# Designing a minibinder against a DUF5615 domain

A phenylalanine on one of the target's helices marks this site, lying between acidic residues on one side and the edge of a β-sheet on the other. The target is a DUF5615 domain-containing protein from the Parcubacteria group, and the binder is an 89-residue miniprotein.

Target sequence: MMKLQFLLDANISPETAIFLRSFGFEVKSLIEAGLGGINDAEVAKIAEREKRVIITFDLDFGEMYYFASKKKFGVMVLRFDDQRVETVNAVLKRFFETGRTVLTRRSRKLIILTETEMRIIE

Starting binder: MLRVREDEEEYLEEILERFGIDLDAFEDFERLSAEELIRAIARQAPRTPRGERFRELLEFIIEDPELREELRRLLYRVFQRHRRRRRRQ

All structures and binding effects described here are computed, and none comes from experiment.

That phenylalanine is target Phe67. In the starting model, the binder's N-terminal strand pairs with the target's edge strand around Met118 and Ile120. The binder's first helix lies across target Glu63 and Phe67, while its third and fourth helices reach target Asp60, Met64, Ala68 and Lys70.

Every replacement is made in the binder. Each candidate is built from and compared with the incumbent, the best design so far, and its replacements are carried forward only if it takes over that role.

## 1. Glu6Val/Leu67Ile

Glu6Val/Leu67Ile is computed to be favorable and becomes the incumbent. Strand position 6 gives up a salt bridge to target Arg119 but keeps its backbone hydrogen bonds to target Ile120 and Glu122, and binder Glu8 adds one to the latter. Ile67, in the fourth helix, retains leucine's contacts. Valine's preference for strands may help, although the two replacements cannot be separated.

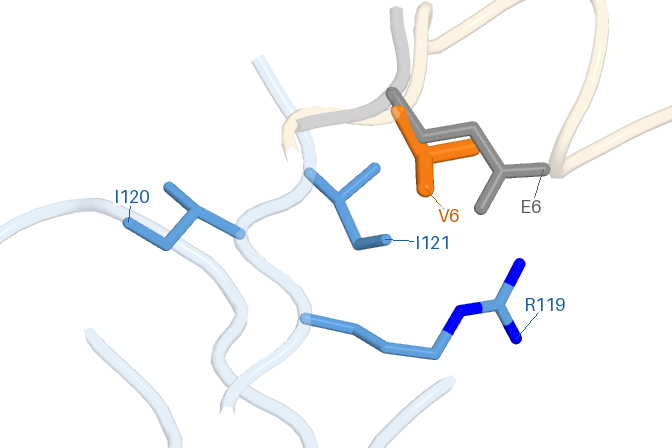
Glu6Val beside target Arg119, Ile120 and Ile121, with the old side chain gray, the new one orange and target residues blue. These views use one predicted model apiece and draw its polar contacts as dashes; the text counts only contacts that most of the models share.

## 2. Val6Lys/Glu8Tyr/Tyr11Glu/Glu14Arg

The prediction puts Val6Lys/Glu8Tyr/Tyr11Glu/Glu14Arg about level with the incumbent, which stays. The binder repositions, and Lys6 loses its strand pairing. In the first helix, Glu11 brings like charge near target Glu63, and position 14 loses its salt bridge to target Arg119. Tyr8 lies against target Tyr66, Phe67 and Ile121, perhaps compensating for the ring removed from position 11.

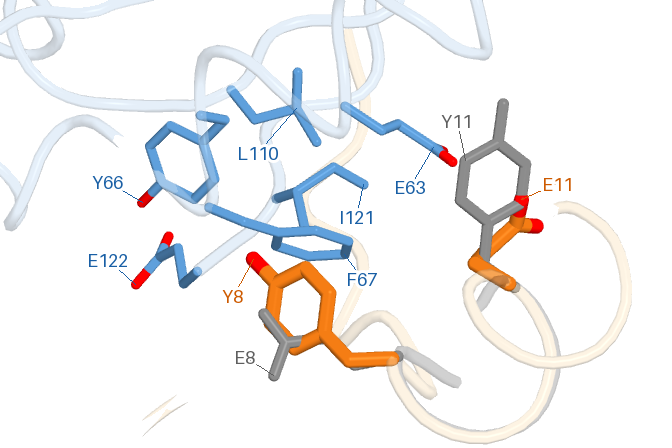
Glu8Tyr and Tyr11Glu near target Glu63, Tyr66 and Phe67, with the old binder overlaid on the new pose.

## 3. Val6Trp/Arg18Met

Val6Trp/Arg18Met comes out far behind in the prediction. Trp6 preserves the strand pairing and adds contact with target Arg119. In the first helix, however, Met18 cannot replace arginine's salt bridge to target Glu63. That loss is a plausible cost, as is the bulk of tryptophan.

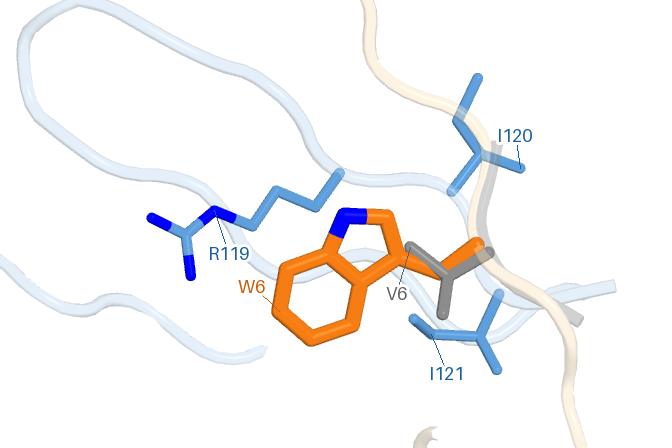
Val6Trp alongside target Arg119, Ile120 and Ile121.

## 4. Phe54Trp/Glu70Ser

Phe54Trp/Glu70Ser is computed to be strongly favorable and takes over as incumbent. In the third helix, Trp54 rests on target Met64 as phenylalanine did, while binder Leu57 and Leu58 gain contacts with target Asp60 and Met64, respectively. Ser70, in the fourth helix, sits against target Lys70, which glutamate only grazed. A broader ring and a smaller polar residue may together seat these helices better.

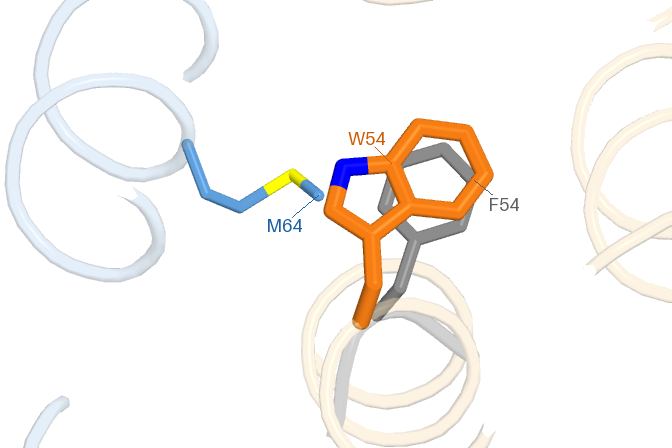
Phe54Trp next to target Met64.

## 5. Val4Glu/Asp7Thr

With Val4Glu/Asp7Thr, the candidate comes out behind in the prediction. Glu4 keeps the strand's backbone bonds and trades valine's packing against target Glu117 and Arg119 for a salt bridge to the latter. Position 7 remains marginal to the interface. Binder Leu57, Leu58 and Phe60 lose contacts, which may outweigh the new charge pair.

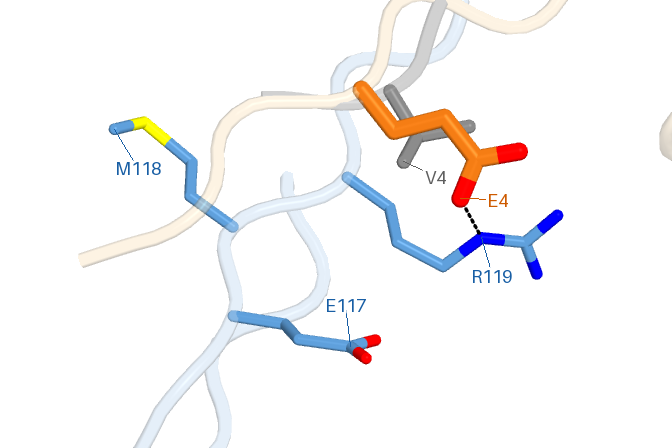
Val4Glu near target Glu117, Met118 and Arg119.

## 6. Arg5Val/Arg53Ala

Arg5Val/Arg53Ala is computed to be unfavorable. Strand residue Val5 escapes a like-charge approach to target Arg106 but only touches target Glu122, where arginine formed a salt bridge. Ala53, in the third helix, forfeits the bridges to target Asp40 and Asp58. Removing positive charge from these acidic surroundings probably hurts.

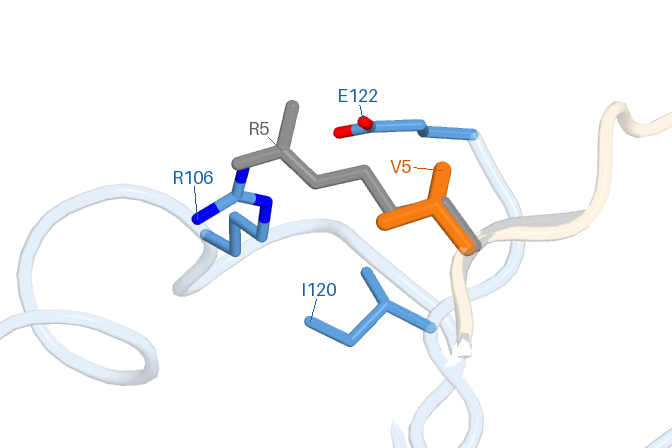
Arg5Val with target Arg106, Ile120 and Glu122.

## 7. Leu12Ile/Arg53Tyr

The prediction leaves Leu12Ile/Arg53Tyr well behind. Ile12, in the first helix, keeps contact with target Phe67 and adds Tyr66. Tyr53 finds no lasting partner in place of target Asp40 and Asp58. The missing salt bridges may be responsible, though isoleucine also suits a helix less well than leucine.

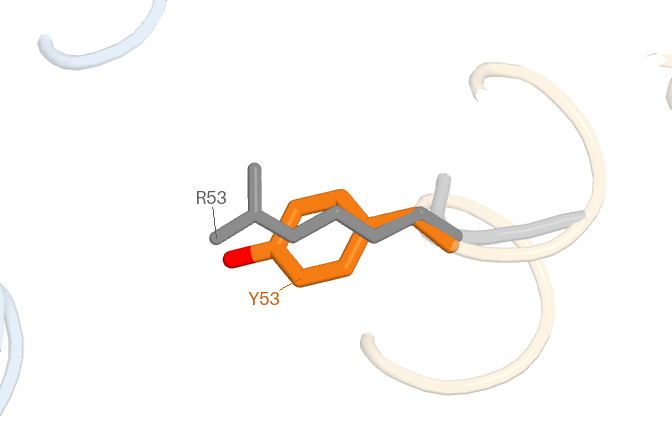
Arg53Tyr, with the old binder overlaid on the new pose and no target residue near enough to draw.

## 8. Leu2Tyr/Tyr11Met

Leu2Tyr/Tyr11Met is computed to be strongly unfavorable. Tyr2 makes the same strand contacts as leucine. Met11 still reaches target Phe67, Leu110 and Ile121, but loses tyrosine's hydrogen bond to target Glu63 and its contacts with Ile112 and Arg119. A flexible, nonpolar side chain seems an incomplete substitute for a ring bearing a hydroxyl.

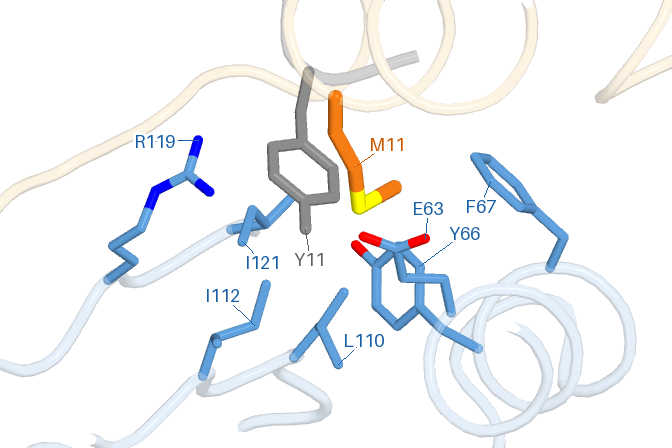
Tyr11Met among target Glu63, Phe67, Leu110 and Ile121.

## 9. Arg5Ile/Val6Arg

Arg5Ile/Val6Arg falls far behind in the prediction. Ile5 lies against target Ile120 and Glu122 without arginine's salt bridge to the latter. Arg6 maintains the backbone pairing, but binder Glu14 loses its bridge to target Arg119. Moving the charge one place along points it toward the strand's other face, where it apparently finds no acidic partner.

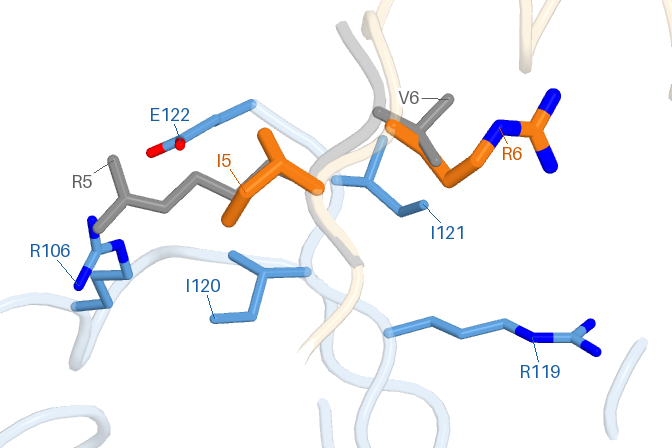
Arg5Ile and Val6Arg opposite target Arg119, Ile120, Ile121 and Glu122.

## 10. Leu12Ile/Leu74Asp

For Leu12Ile/Leu74Asp, the computed effect is strongly unfavorable. Both leucines touch target Phe67. Ile12 still does, whereas Asp74, in the fourth helix, does not, and the binder's N-terminus also loses contacts. A carboxylate is a poor match for an aromatic face, but Leu12Ile appears in candidate 7 too and may share the cost.

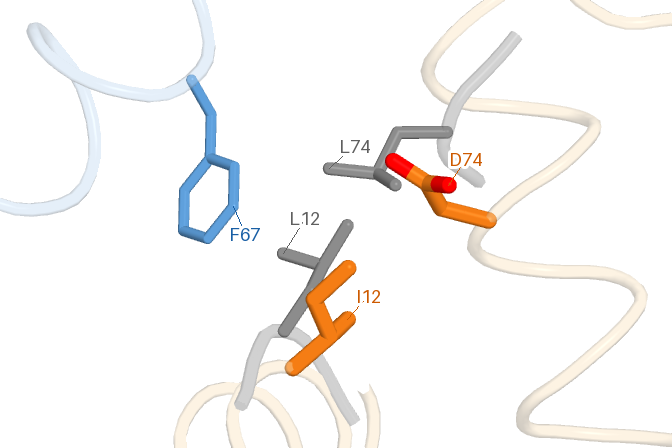
Leu12Ile and Leu74Asp around target Phe67.

## 11. Arg18Phe/Glu66Gln

Arg18Phe/Glu66Gln trails by a wide margin in the prediction. Phe18 abandons the salt bridges to target Asp60 and Glu63. Gln66, in the fourth helix, only brushes target Lys70, with which glutamate paired. Both replacements neutralize a complementary charge, and the result echoes candidate 3, which also lacks binder Arg18.

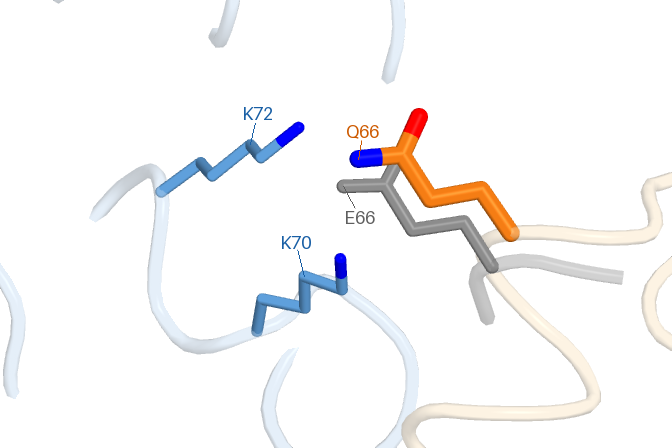
Glu66Gln near target Lys70 and Lys72.

## 12. Arg53Lys/Ile61Ala

The prediction places Arg53Lys/Ile61Ala behind the incumbent. Lys53 keeps the charge but pairs with target Asp60 instead of Asp40 and Asp58. Ala61, also in the third helix, loses isoleucine's hold on target Met64 and Ala68. The binder settles differently and its N-terminal pairing rearranges, suggesting that side-chain shape helps to position it.

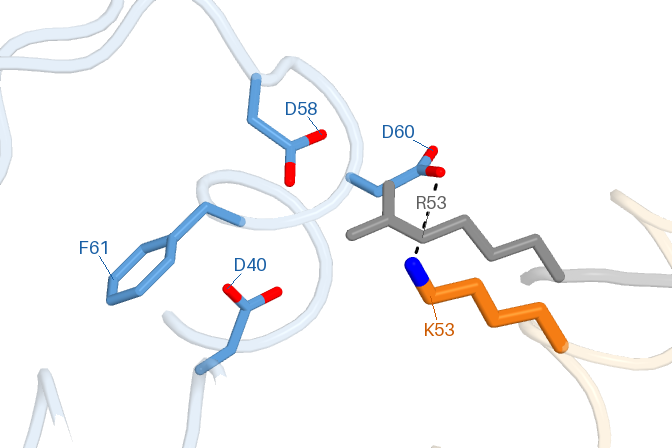
Arg53Lys with target Asp40, Asp58 and Asp60.

## 13. Leu2Tyr/Val6Thr/Tyr11Ser/Ile61Lys

Leu2Tyr/Val6Thr/Tyr11Ser/Ile61Lys is computed to be highly unfavorable. Tyr2 loses contact with target Glu117. Thr6 hydrogen-bonds to target Arg119 but drops its backbone bond to Glu122. Ser11 retains only target Phe67 and Ile121 from tyrosine's broad footprint, and Lys61 moves from target Met64 to Tyr65. Lost nonpolar packing is a likely cause, though no single replacement is isolated.

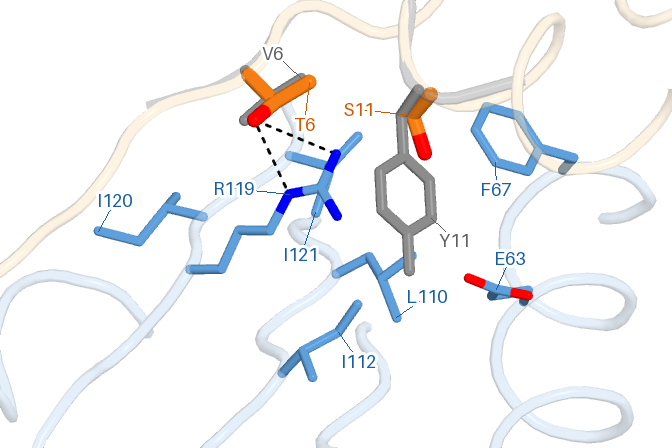
Tyr11Ser and Val6Thr near target Glu63, Phe67, Arg119 and Ile121.

## 14. Leu57Gln/Ser70Gly

Leu57Gln/Ser70Gly comes out a long way behind in the prediction. Gln57 hydrogen-bonds to the backbone of target Met64 and reaches Phe67, but leaves Asp60. Gly70 loses contact with target Lys70, and the binder shifts. The new bond may not repay placing an amide on a nonpolar patch and a flexible glycine in a helix.

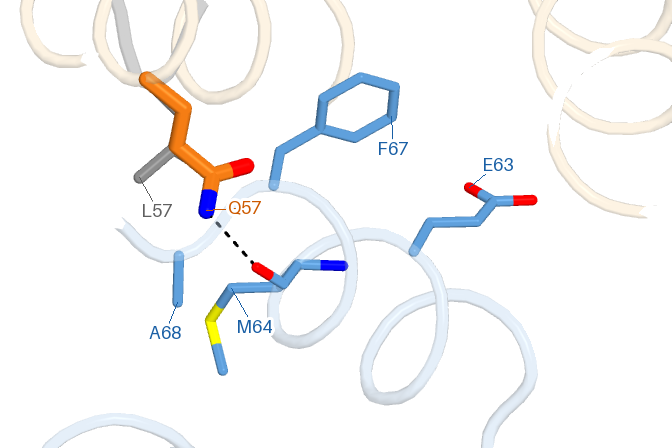
Leu57Gln near target Met64 and Phe67, with the old binder overlaid on the new pose.

## 15. Val4Glu/Glu52Asp/Ile67Leu/Leu74Ile

Val4Glu/Glu52Asp/Ile67Leu/Leu74Ile comes out ahead in the prediction and becomes the incumbent. Glu4 both lies along target Arg119 and forms a salt bridge with it. Asp52, in the third helix, stays off the interface, while Leu67 and Ile74 preserve contacts with target Ala68 and Phe67, respectively. The charge pair may contribute, but Val4Glu is also part of unfavorable candidate 5, so the credit belongs to the combination.

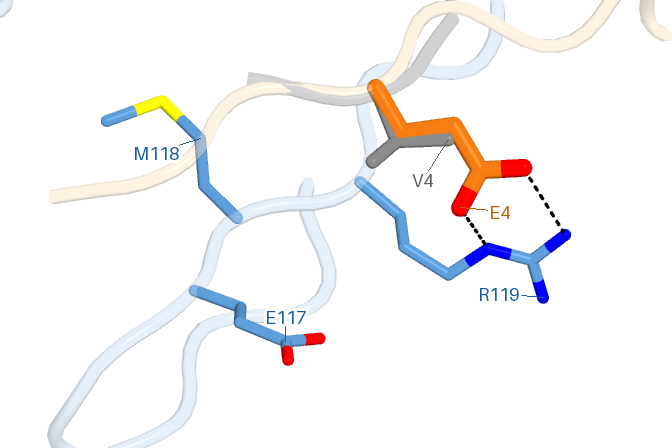
Val4Glu beside target Glu117, Met118 and Arg119.

## 16. Trp54Phe/Ser70Glu

Trp54Phe/Ser70Glu, which restores two starting residues, is computed to be strongly unfavorable. Phe54 keeps target Met64 but no longer reaches Asp60, and position 70 moves from target Ala68 to Lys70. Mirroring candidate 4, this supports Trp54 and Ser70 as a pair without revealing which matters more.

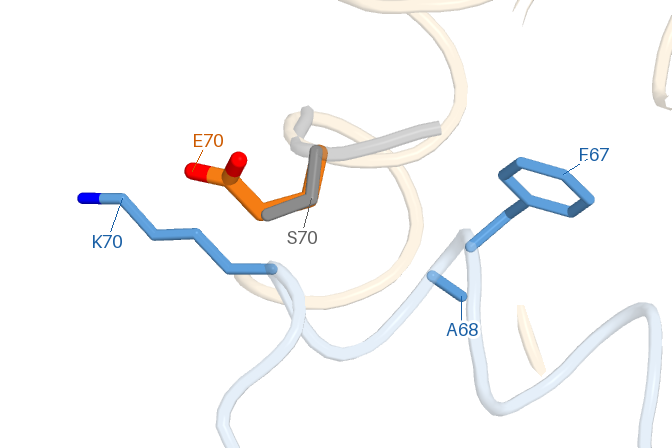
Ser70Glu near target Phe67, Ala68 and Lys70.

## 17. Arg3Lys/Glu8Ile

In the prediction, Arg3Lys/Glu8Ile ends up far behind. Strand residue Lys3 loses arginine's hydrogen bond to the backbone of target Thr98. Ile8 still touches target Phe67 and Glu122, but the hydrogen bonds to target Tyr66 and the Glu122 backbone disappear. These polar links may help secure the strand and the start of the first helix.

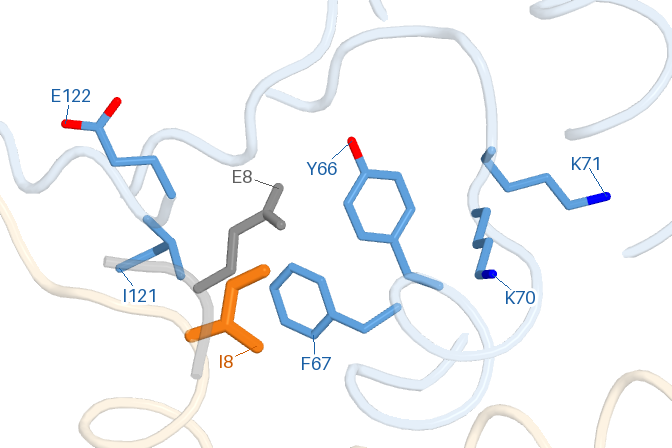
Glu8Ile among target Tyr66, Phe67, Ile121 and Glu122.

## 18. Val6Met/Glu8Asp/Arg50Met/Leu67Lys

Val6Met/Glu8Asp/Arg50Met/Leu67Lys is computed to be very unfavorable. Met6 adds contact with target Arg119 and Ile121, and Lys67 pairs with target Glu48. The shorter Asp8 pairs with target Lys71 but loses its hydrogen bonds to Tyr66 and Glu122. Target Asp60 loses its salt bridges to both binder Arg50, in the third helix, and binder Arg18. Those losses apparently outweigh the gains.

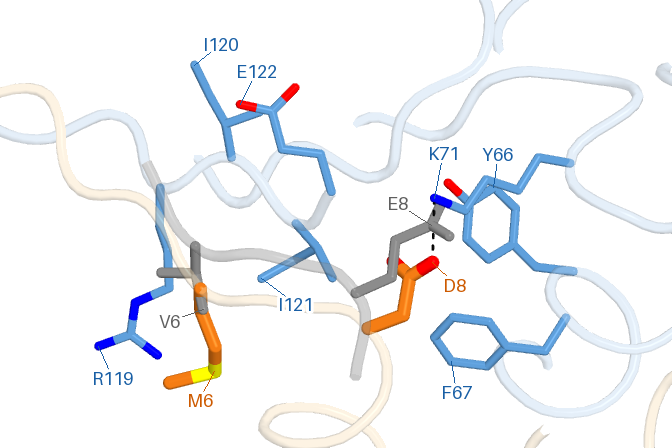
Glu8Asp and Val6Met near target Tyr66, Lys71, Arg119 and Ile121.

## The resulting design

Candidate 15 is the best overall, far ahead of the start in the prediction and with a confidently modelled interface. It carries Val4Glu/Glu6Val/Glu52Asp/Phe54Trp/Glu70Ser/Leu74Ile, with position 67 back at leucine.

Final binder: MLRERVDEEEYLEEILERFGIDLDAFEDFERLSAEELIRAIARQAPRTPRGDRWRELLEFIIEDPELRESLRRILYRVFQRHRRRRRRQ

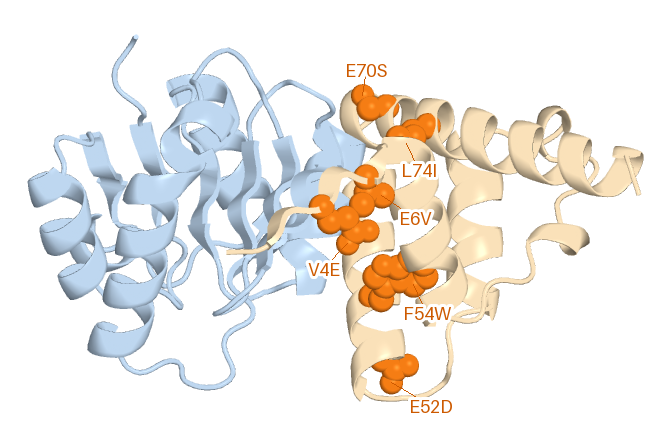
The final complex, with the target pale blue, the binder pale orange and side chains that differ from the start as orange spheres.

## What this target wants from a binder

Because replacements always come in groups, preferences at individual positions are inferences. The predictions favor a strand whose positions 2, 4 and 6 pair with the target backbone from Thr116 to Glu122, with compact valine at 6. Target Phe67 is best surrounded by binder Tyr11 and aliphatic residues at 12, 15 and 74. Over target Met64 and the nearby helix surface, the clearest support is for Trp54 together with small Ser70, backed by nonpolar Leu57 and Ile61.

Around this core, the predictions favor complementary polar groups. Binder Arg18 and Arg50 meet target Asp60, with Arg18 also reaching Glu63. Binder Arg5 meets target Glu122, binder Glu4 and Glu14 meet target Arg119, and binder Glu8 hydrogen-bonds to target Tyr66. Arg53 is worth retaining because every candidate replacing it falls behind, although its salt bridges are absent from the final model.

The predictions discourage removing these arginines, shrinking Ile61, or putting polar side chains at 57 and 74. Losing Tyr11 is tolerated only in a repositioned candidate with tyrosine at 8. A new salt bridge or hydrogen bond is not enough by itself, and the favored designs preserve the strand pairing and the nonpolar cover of target Met64 and Phe67.